The target is bacterial phosphopantetheine adenylyltransferase.

Target sequence: MKRALTPGTFDPITSGHLDVITRAAQLVDEVVVAVAASPKKQPLFSLEERADLVCQATKHLSNVRVVPFDDLLVDFAEKMGATVVIKGLRAITDFEYEFQMTALNYQLNQALETLFIMSPPQYMYLSSSIVREIASLGGDVAQFVPECVNEALLKKFSA

Starting binder sequence: GDFDKLTAEELKELIRKMIEKIKNSEPGERLTVNHLGEDVEFQYFDYDNDDDDDFLVKVLDEDGDEIYVFPLVINQ

Here is the predicted structure of the unmutated complex.
Amino acid sequence: MKRALTPGTFDPITSGHLDVITRAAQLVDEVVVAVAASPKKQPLFSLEERADLVCQATKHLSNVRVVPFDDLLVDFAEKMGATVVIKGLRAITDFEYEFQMTALNYQLNQALETLFIMSPPQYMYLSSSIVREIASLGGDVAQFVPECVNEALLKKFSA
Amino acid sequence: GDFDKLTAEELKELIRKMIEKIKNSEPGERLTVNHLGEDVEFQYFDYDNDDDDDFLVKVLDEDGDEIYVFPLVINQ
């Protein structure tokens, strides 16, 4: 059984995140989408809301499981029996710092590999931050997020 | 650097000490933890990689120059 983690805050999950999760699910036997609690960042959506939206967005993928976590990533990976972390690589990615993160995680657990999936051009500049910003200003984000997320954003910002 | 010399468990302990110090502070503050008899001084700043990382941690030498930089998730 080859199990990978796809970690993130997912505040909210975007079509860019879903692309990475979908492609990861084709490379391994199981993907655990690890939803980070991230309390100090004060997310727009609660941990429960974020996990539920990821579940809804990935319900068509039979080998994807969604699990919230509140520990160090490497400890959670061990708990889940995951040996690979899969992340997206996009234009917004600061690769130098992601390399340093990978080196740190490897030092903490040498059995844990990190793989990057190159995002296609349409998702190179997409982030949860820009989605939240556009939606908060009344902009239409339907093309950037799963339908369930678009509905949640409309509800969150309804006045 | 000196982080290369720590065992996995020693490094995890250092990171957990840093997380505890960060929880009750503001970005940019110079913070210190004692680890294995040495003071480790650091700062942290907001970082958004659209994944799970929350902050960028910068470890400082005695002159205040950064000698190690890494992202950190604060889930607790």

All structures and outcomes below are computed predictions, plausible but not confirmed by measurement.

Problem: The starting binder is the first incumbent, the design to beat. How does a candidate with the mutation P71L, in its fourth strand, compare?

Solution: P71L is predicted to be neutral, so the incumbent stays. Proline rests against target Y97 and M101. Leucine keeps both and reaches target E98, while binder Y47 gains a hydrogen bond to the backbone of target D94. The added contacts bring no evident advantage.

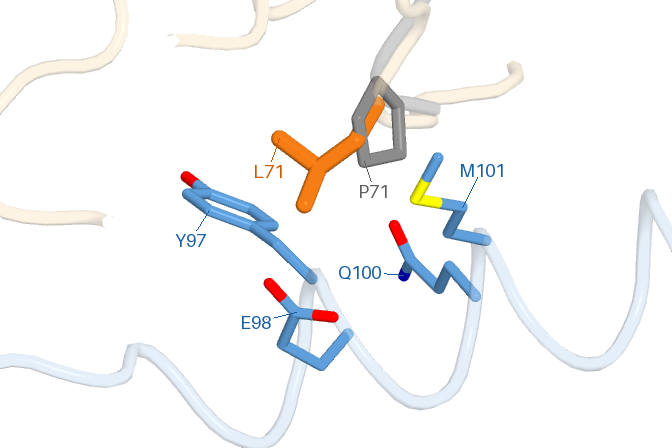
P71L beside target Y97, E98, Q100 and M101, with the old side chain gray, the new one orange and target residues blue. These views use one predicted model apiece and draw its polar contacts as dashes; the text follows the consensus of the predictions, so the two can differ.

Problem: What does I15F do in the binder's first helix?

Solution: The prediction is neutral, and isoleucine is retained. Either side chain lies against target L104 and L108, suggesting that this hydrophobic patch accepts an aromatic ring without rewarding it. Binder R16 loses its salt bridge to target D71, and binder N75 gains a hydrogen bond to the backbone of target F69.

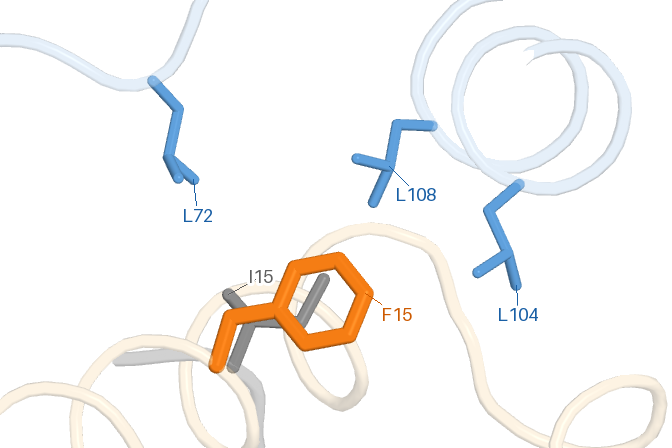
I15F with target L72, L104 and L108.

Problem: How does Q76H, at the binder's C-terminus, fare?

Solution: It is predicted to be neutral and is not kept. Glutamine and histidine both only graze target P39 and D70, so there is probably little to gain or lose from this polar exchange.

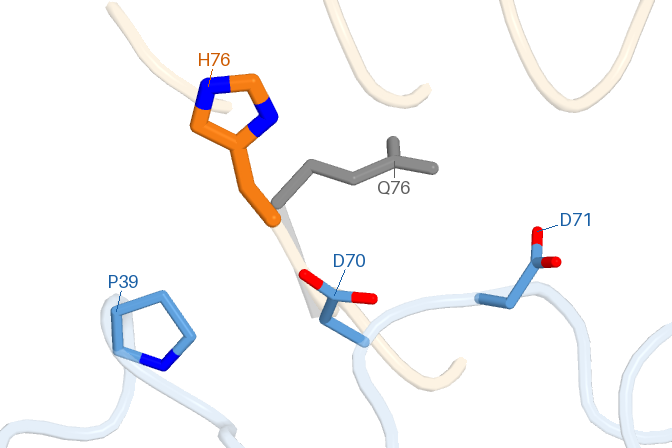
Q76H near target P39, D70 and D71.

Problem: What follows from D51A, in the acidic loop between the binder's second and third strands?

Solution: A neutral effect is predicted, leaving the incumbent in place. Binder D51 hydrogen bonds through its backbone to target T9, whereas alanine makes no lasting contact. Neighboring binder D52 trades its salt bridge with target K87 for a hydrogen bond to target S128, so the loop may compensate by rearranging.

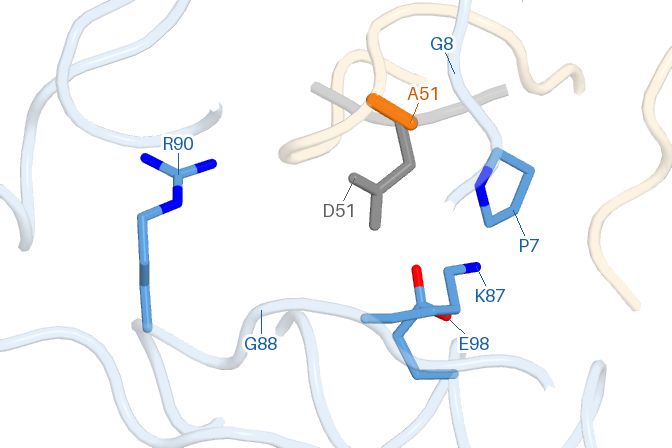
D51A with target G8, K87, R90 and E98.

Problem: How does the binder respond to D51E, which lengthens that side chain but preserves its charge?

Solution: This too is predicted to be neutral, and aspartate stays. Glutamate gives up the backbone bonding to target T9, but hydrogen bonds to target H17 and forms a salt bridge with target R90. Since alanine also serves, the starting design seems to depend little on this side chain.

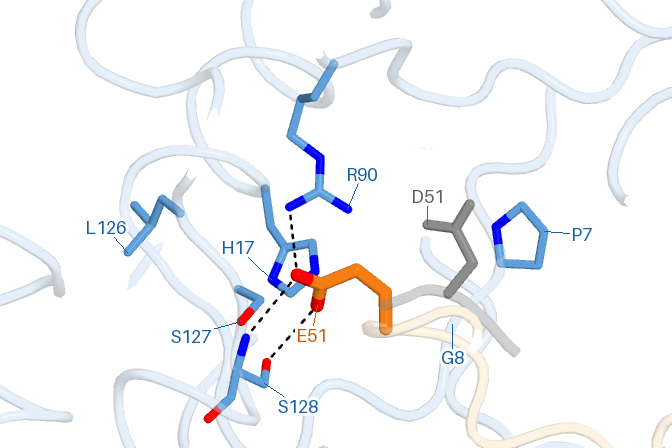
D51E with target H17, R90, S127 and S128.

Problem: What is the effect of I15P in the binder's first helix?

Solution: I15P is predicted to be strongly deleterious and is discarded. Isoleucine sits against target L104 and L108, but the proline candidate cannot be placed reliably on the target. Proline lacks the amide hydrogen that a helix uses for bonding. Given that phenylalanine is tolerated, a disrupted helix is the likely cause.

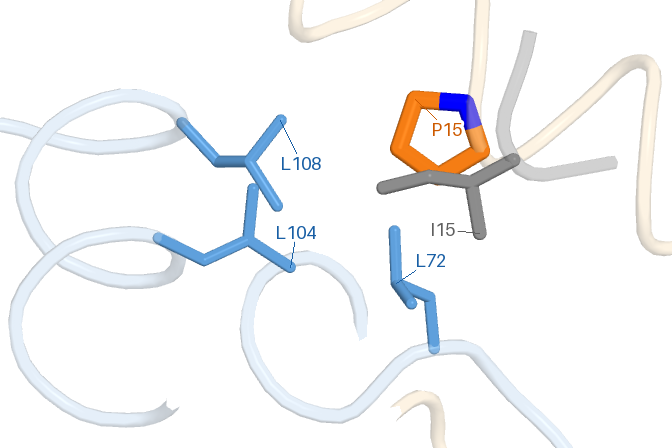
I15P with target L72, L104 and L108.

Problem: What happens when D52N removes a charge from the binder's acidic loop?

Solution: The mutation is predicted to be neutral and is not adopted. Aspartate touches target G8 and forms a salt bridge with target K87. Asparagine, nearly the same shape, keeps only the G8 contact, which suggests that the salt bridge is dispensable here.

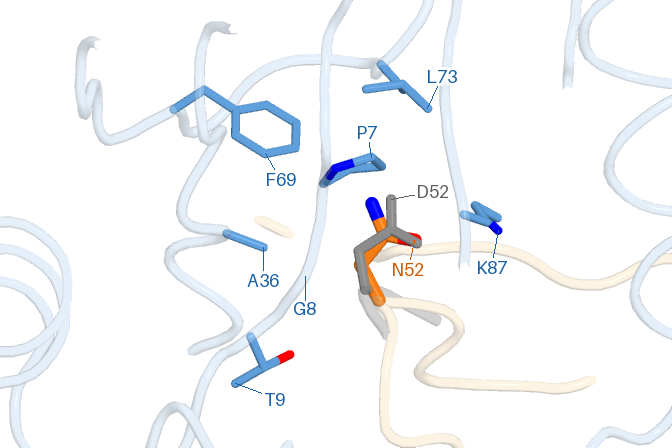
D52N with target G8, T9, A36 and K87.

Problem: How does Y47Q, earlier in the same binder loop, compare with the incumbent?

Solution: Its predicted effect is neutral, so tyrosine remains. Glutamine leans on target Y97 as tyrosine does, implying that the contact does not require an aromatic partner. Binder D50 loses its salt bridge to target R90 at no apparent cost.

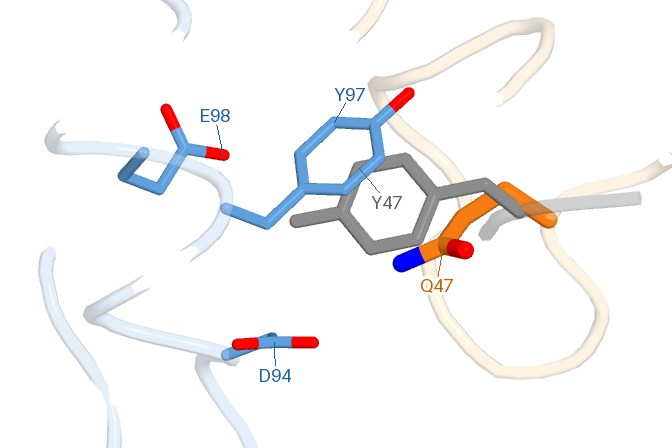
Y47Q with target D94, Y97 and E98.

Problem: What does Y47K do by placing a positive charge at that binder position?

Solution: Again the prediction is neutral, and the incumbent stands. Lysine preserves the contact with target Y97, plausibly through its long aliphatic stem. Binder I74 gains contact with target K40, while binder R16 lets go of target D71 and L72, and the salt bridge from binder D50 to target R90 is again lost.

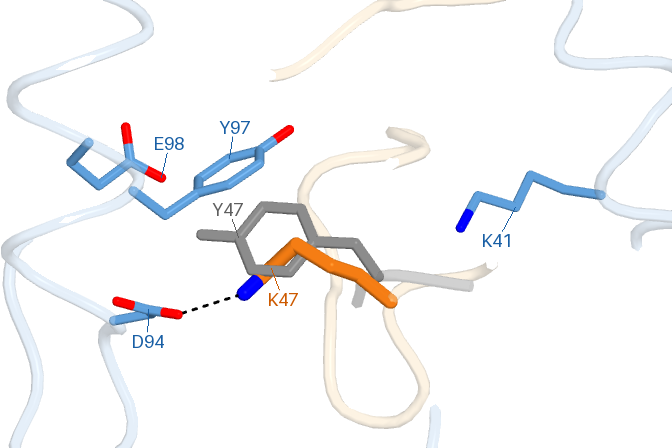
Y47K with target K41, D94, Y97 and E98.

Problem: What comes of D50G, which removes a side chain from the binder's acidic loop?

Solution: D50G is predicted to be beneficial, and this candidate becomes the incumbent. Aspartate hydrogen bonds to target H17, touches I92 and pairs with R90. Glycine exchanges these for backbone-to-backbone hydrogen bonding with target S129. Binder D52 shifts from target K87 to the backbone of target T9, and binder N75 engages target F69. Glycine's conformational freedom probably lets the loop fit the site better.

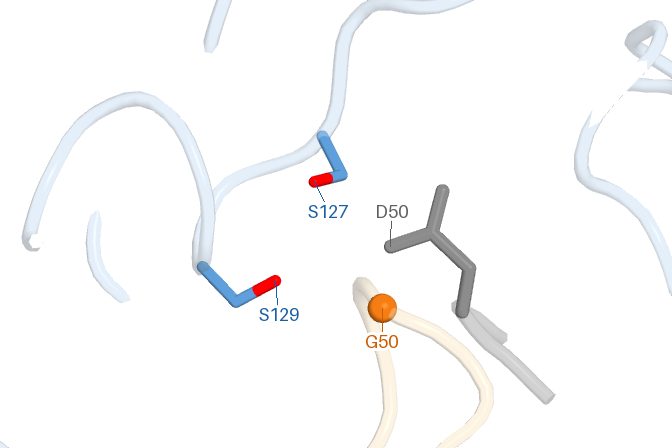
D50G with target S127 and S129, the old binder superimposed on the new pose.

Problem: With D50G carried forward, how does Q76N at the binder's terminus fare?

Solution: It is predicted to be neutral, and glutamine stays. The shorter amide, like the longer, only brushes target P39 and D70. Elsewhere, binder D52 swaps its hydrogen bond to target T9 for a salt bridge with target R132, and binder D53 loses its packing against target K41.

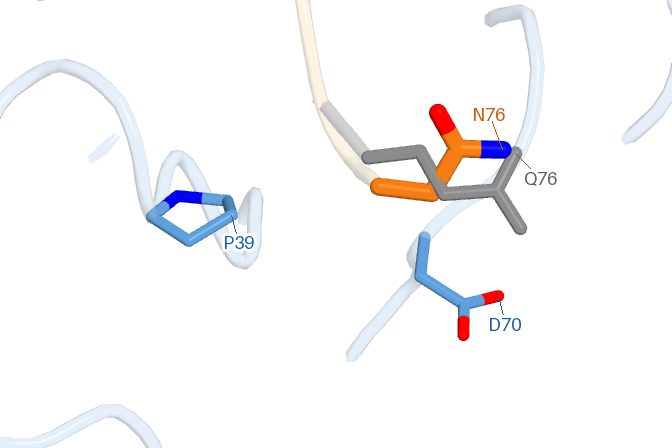
Q76N near target P39 and D70.

Problem: What does R16K change in the binder's first helix?

Solution: The outcome is predicted to be neutral, so arginine is kept. Its broad guanidinium group forms salt bridges with target D71 and D75. Lysine keeps the D75 bridge and the contact with target L72, which appears sufficient, even as binder K12 loses touch with target L108.

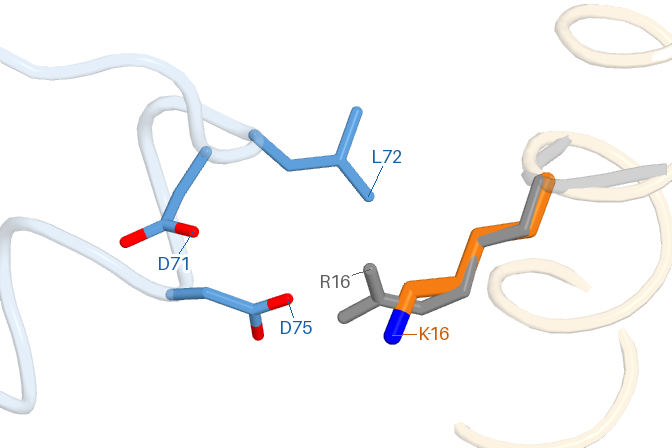
R16K with target D71, L72 and D75.

Problem: How does F55Y, adding a hydroxyl in the binder's third strand, affect the design?

Solution: A beneficial effect is predicted, and F55Y joins D50G in the incumbent. Both rings lie against target K40 and K41, so the direct contacts do not explain the gain. Binder D53 now nestles against target P39 and K40 and hydrogen bonds to the K40 backbone, while binder I22, Y44 and D54 lose hydrogen bonds to the lysine pair. A better seating of the loop may be responsible.

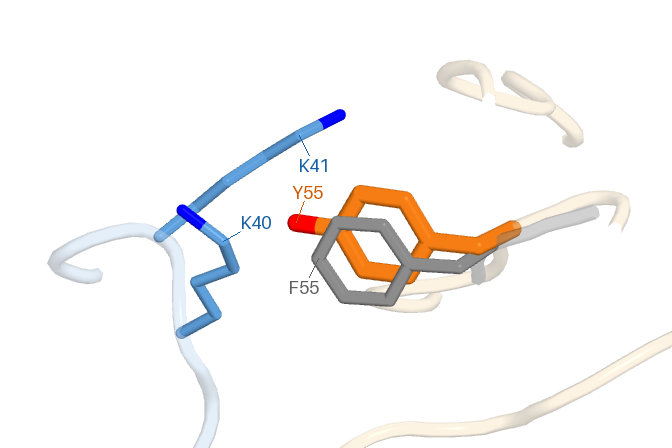
F55Y with target K40 and K41.

Problem: On the D50G+F55Y incumbent, what is the effect of the loop mutation D53W?

Solution: D53W is predicted to be deleterious and is dropped. Aspartate fits against target P39, K40 and K41, hydrogen bonding to the backbones of both lysines. Tryptophan holds only K41, through packing and its own backbone. This target loop seems to suit a small hydrogen bond acceptor, a role the bulky indole cannot fill.

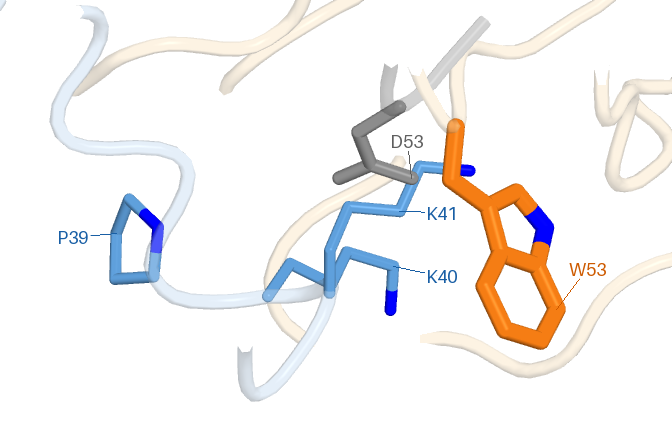
D53W with target P39, K40 and K41.

Problem: How does D52L, at the neighboring binder position, compare?

Solution: The prediction is strongly deleterious, and the incumbent remains. Aspartate hydrogen bonds to the backbone of target T9, whereas nonpolar leucine simply rests on target G8. Binder G50 also loses its backbone bonds to target S128 and S129. New hydrogen bonds form elsewhere, but apparently do not make up for the disturbed loop.

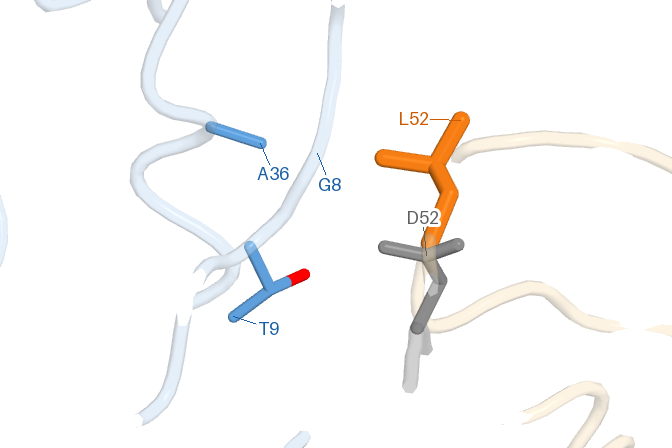
D52L with target G8, T9 and A36.

Problem: What about D52Q, which puts a polar amide at that binder position?

Solution: It too is predicted to be strongly deleterious and is rejected. Glutamine scarcely reaches target T9, binder D51 loses its hydrogen bond to target S128, and binder D53 loses contacts with target P39 and the K40 backbone. The loop may need a short polar residue here. That would fit the tolerance of asparagine, although D52N was tested before D50G+F55Y.

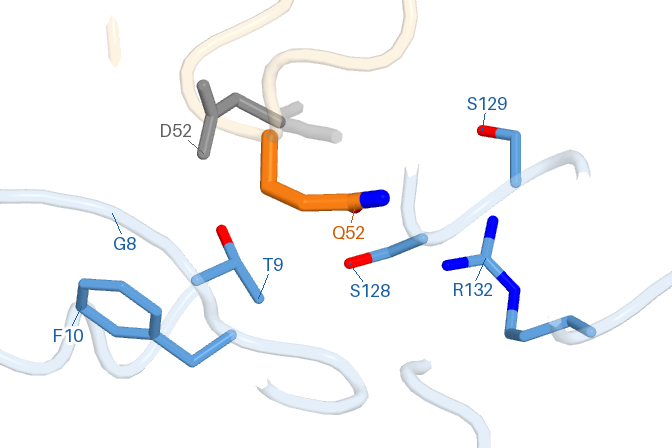
D52Q with target G8, T9, S128, S129 and R132.

Problem: What results from D54R, a charge reversal in the binder's third strand?

Solution: D54R is predicted to be beneficial and enters the incumbent. Aspartate touches and hydrogen bonds to target Y97. Arginine still lies against that ring and adds a salt bridge with target E98, so complementary charge is a likely reason for the gain. The backbone of binder L72 also gains a hydrogen bond to target Y97, though binder L11 loses contact with target L104.

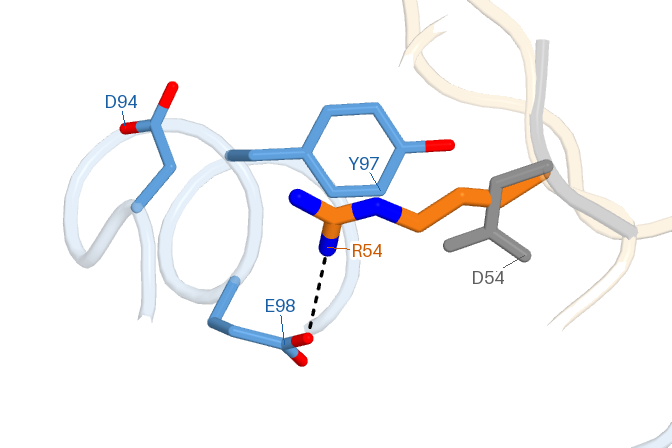
D54R with target D94, Y97 and E98.

Problem: How does the helix mutation R16K behave on the D50G+D54R+F55Y incumbent?

Solution: As before, it is predicted to be neutral and is not kept. Lysine retains target L72 and D75 but lacks arginine's bridge to target D71. In the loop, binder G50 loses its backbone bond to target S128, while binder D51 gains one to target K41.

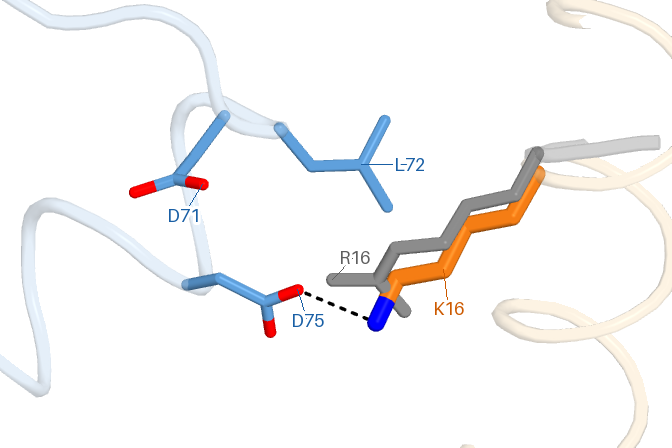
R16K beside target D71, L72 and D75.

The best design overall carries D50G+D54R+F55Y and is predicted to be far better than the start, with a confidently modelled interface.

Final binder sequence: GDFDKLTAEELKELIRKMIEKIKNSEPGERLTVNHLGEDVEFQYFDYDNGDDDRYLVKVLDEDGDEIYVFPLVINQ

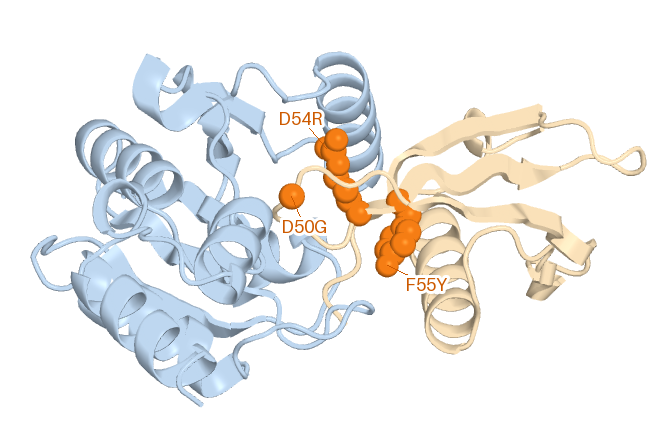
The final complex, with the target pale blue, the binder pale orange and the side chains that differ from the start as orange spheres.

The predictions favor a binder with an intact helix that lays hydrophobic residues at positions 8, 11 and 15 against the target's L104 and L108 patch. Positive residues at binder positions 12 and 16 meet target D75, with either arginine or lysine serving at 16. Binder positions 47, 56 and 71 cover target Y97, and the substitutions tried at 47 and 71 make little difference, as do those at terminal position 76.

The predicted gains lie in the binder's acidic loop and the strand after it: glycine at 50 to bring the backbone to target S128 and S129, arginine at 54 to pair with target E98, and tyrosine at 55 against target K40 and K41. Short polar side chains are favored at binder positions 52 and 53. Binder D53 bonds to the target backbone at K40, while binder D52 has no steady target contact in the final model and may help mainly by shaping the loop. The predictions argue against proline at binder position 15, leucine or glutamine at 52, and a bulky tryptophan at 53.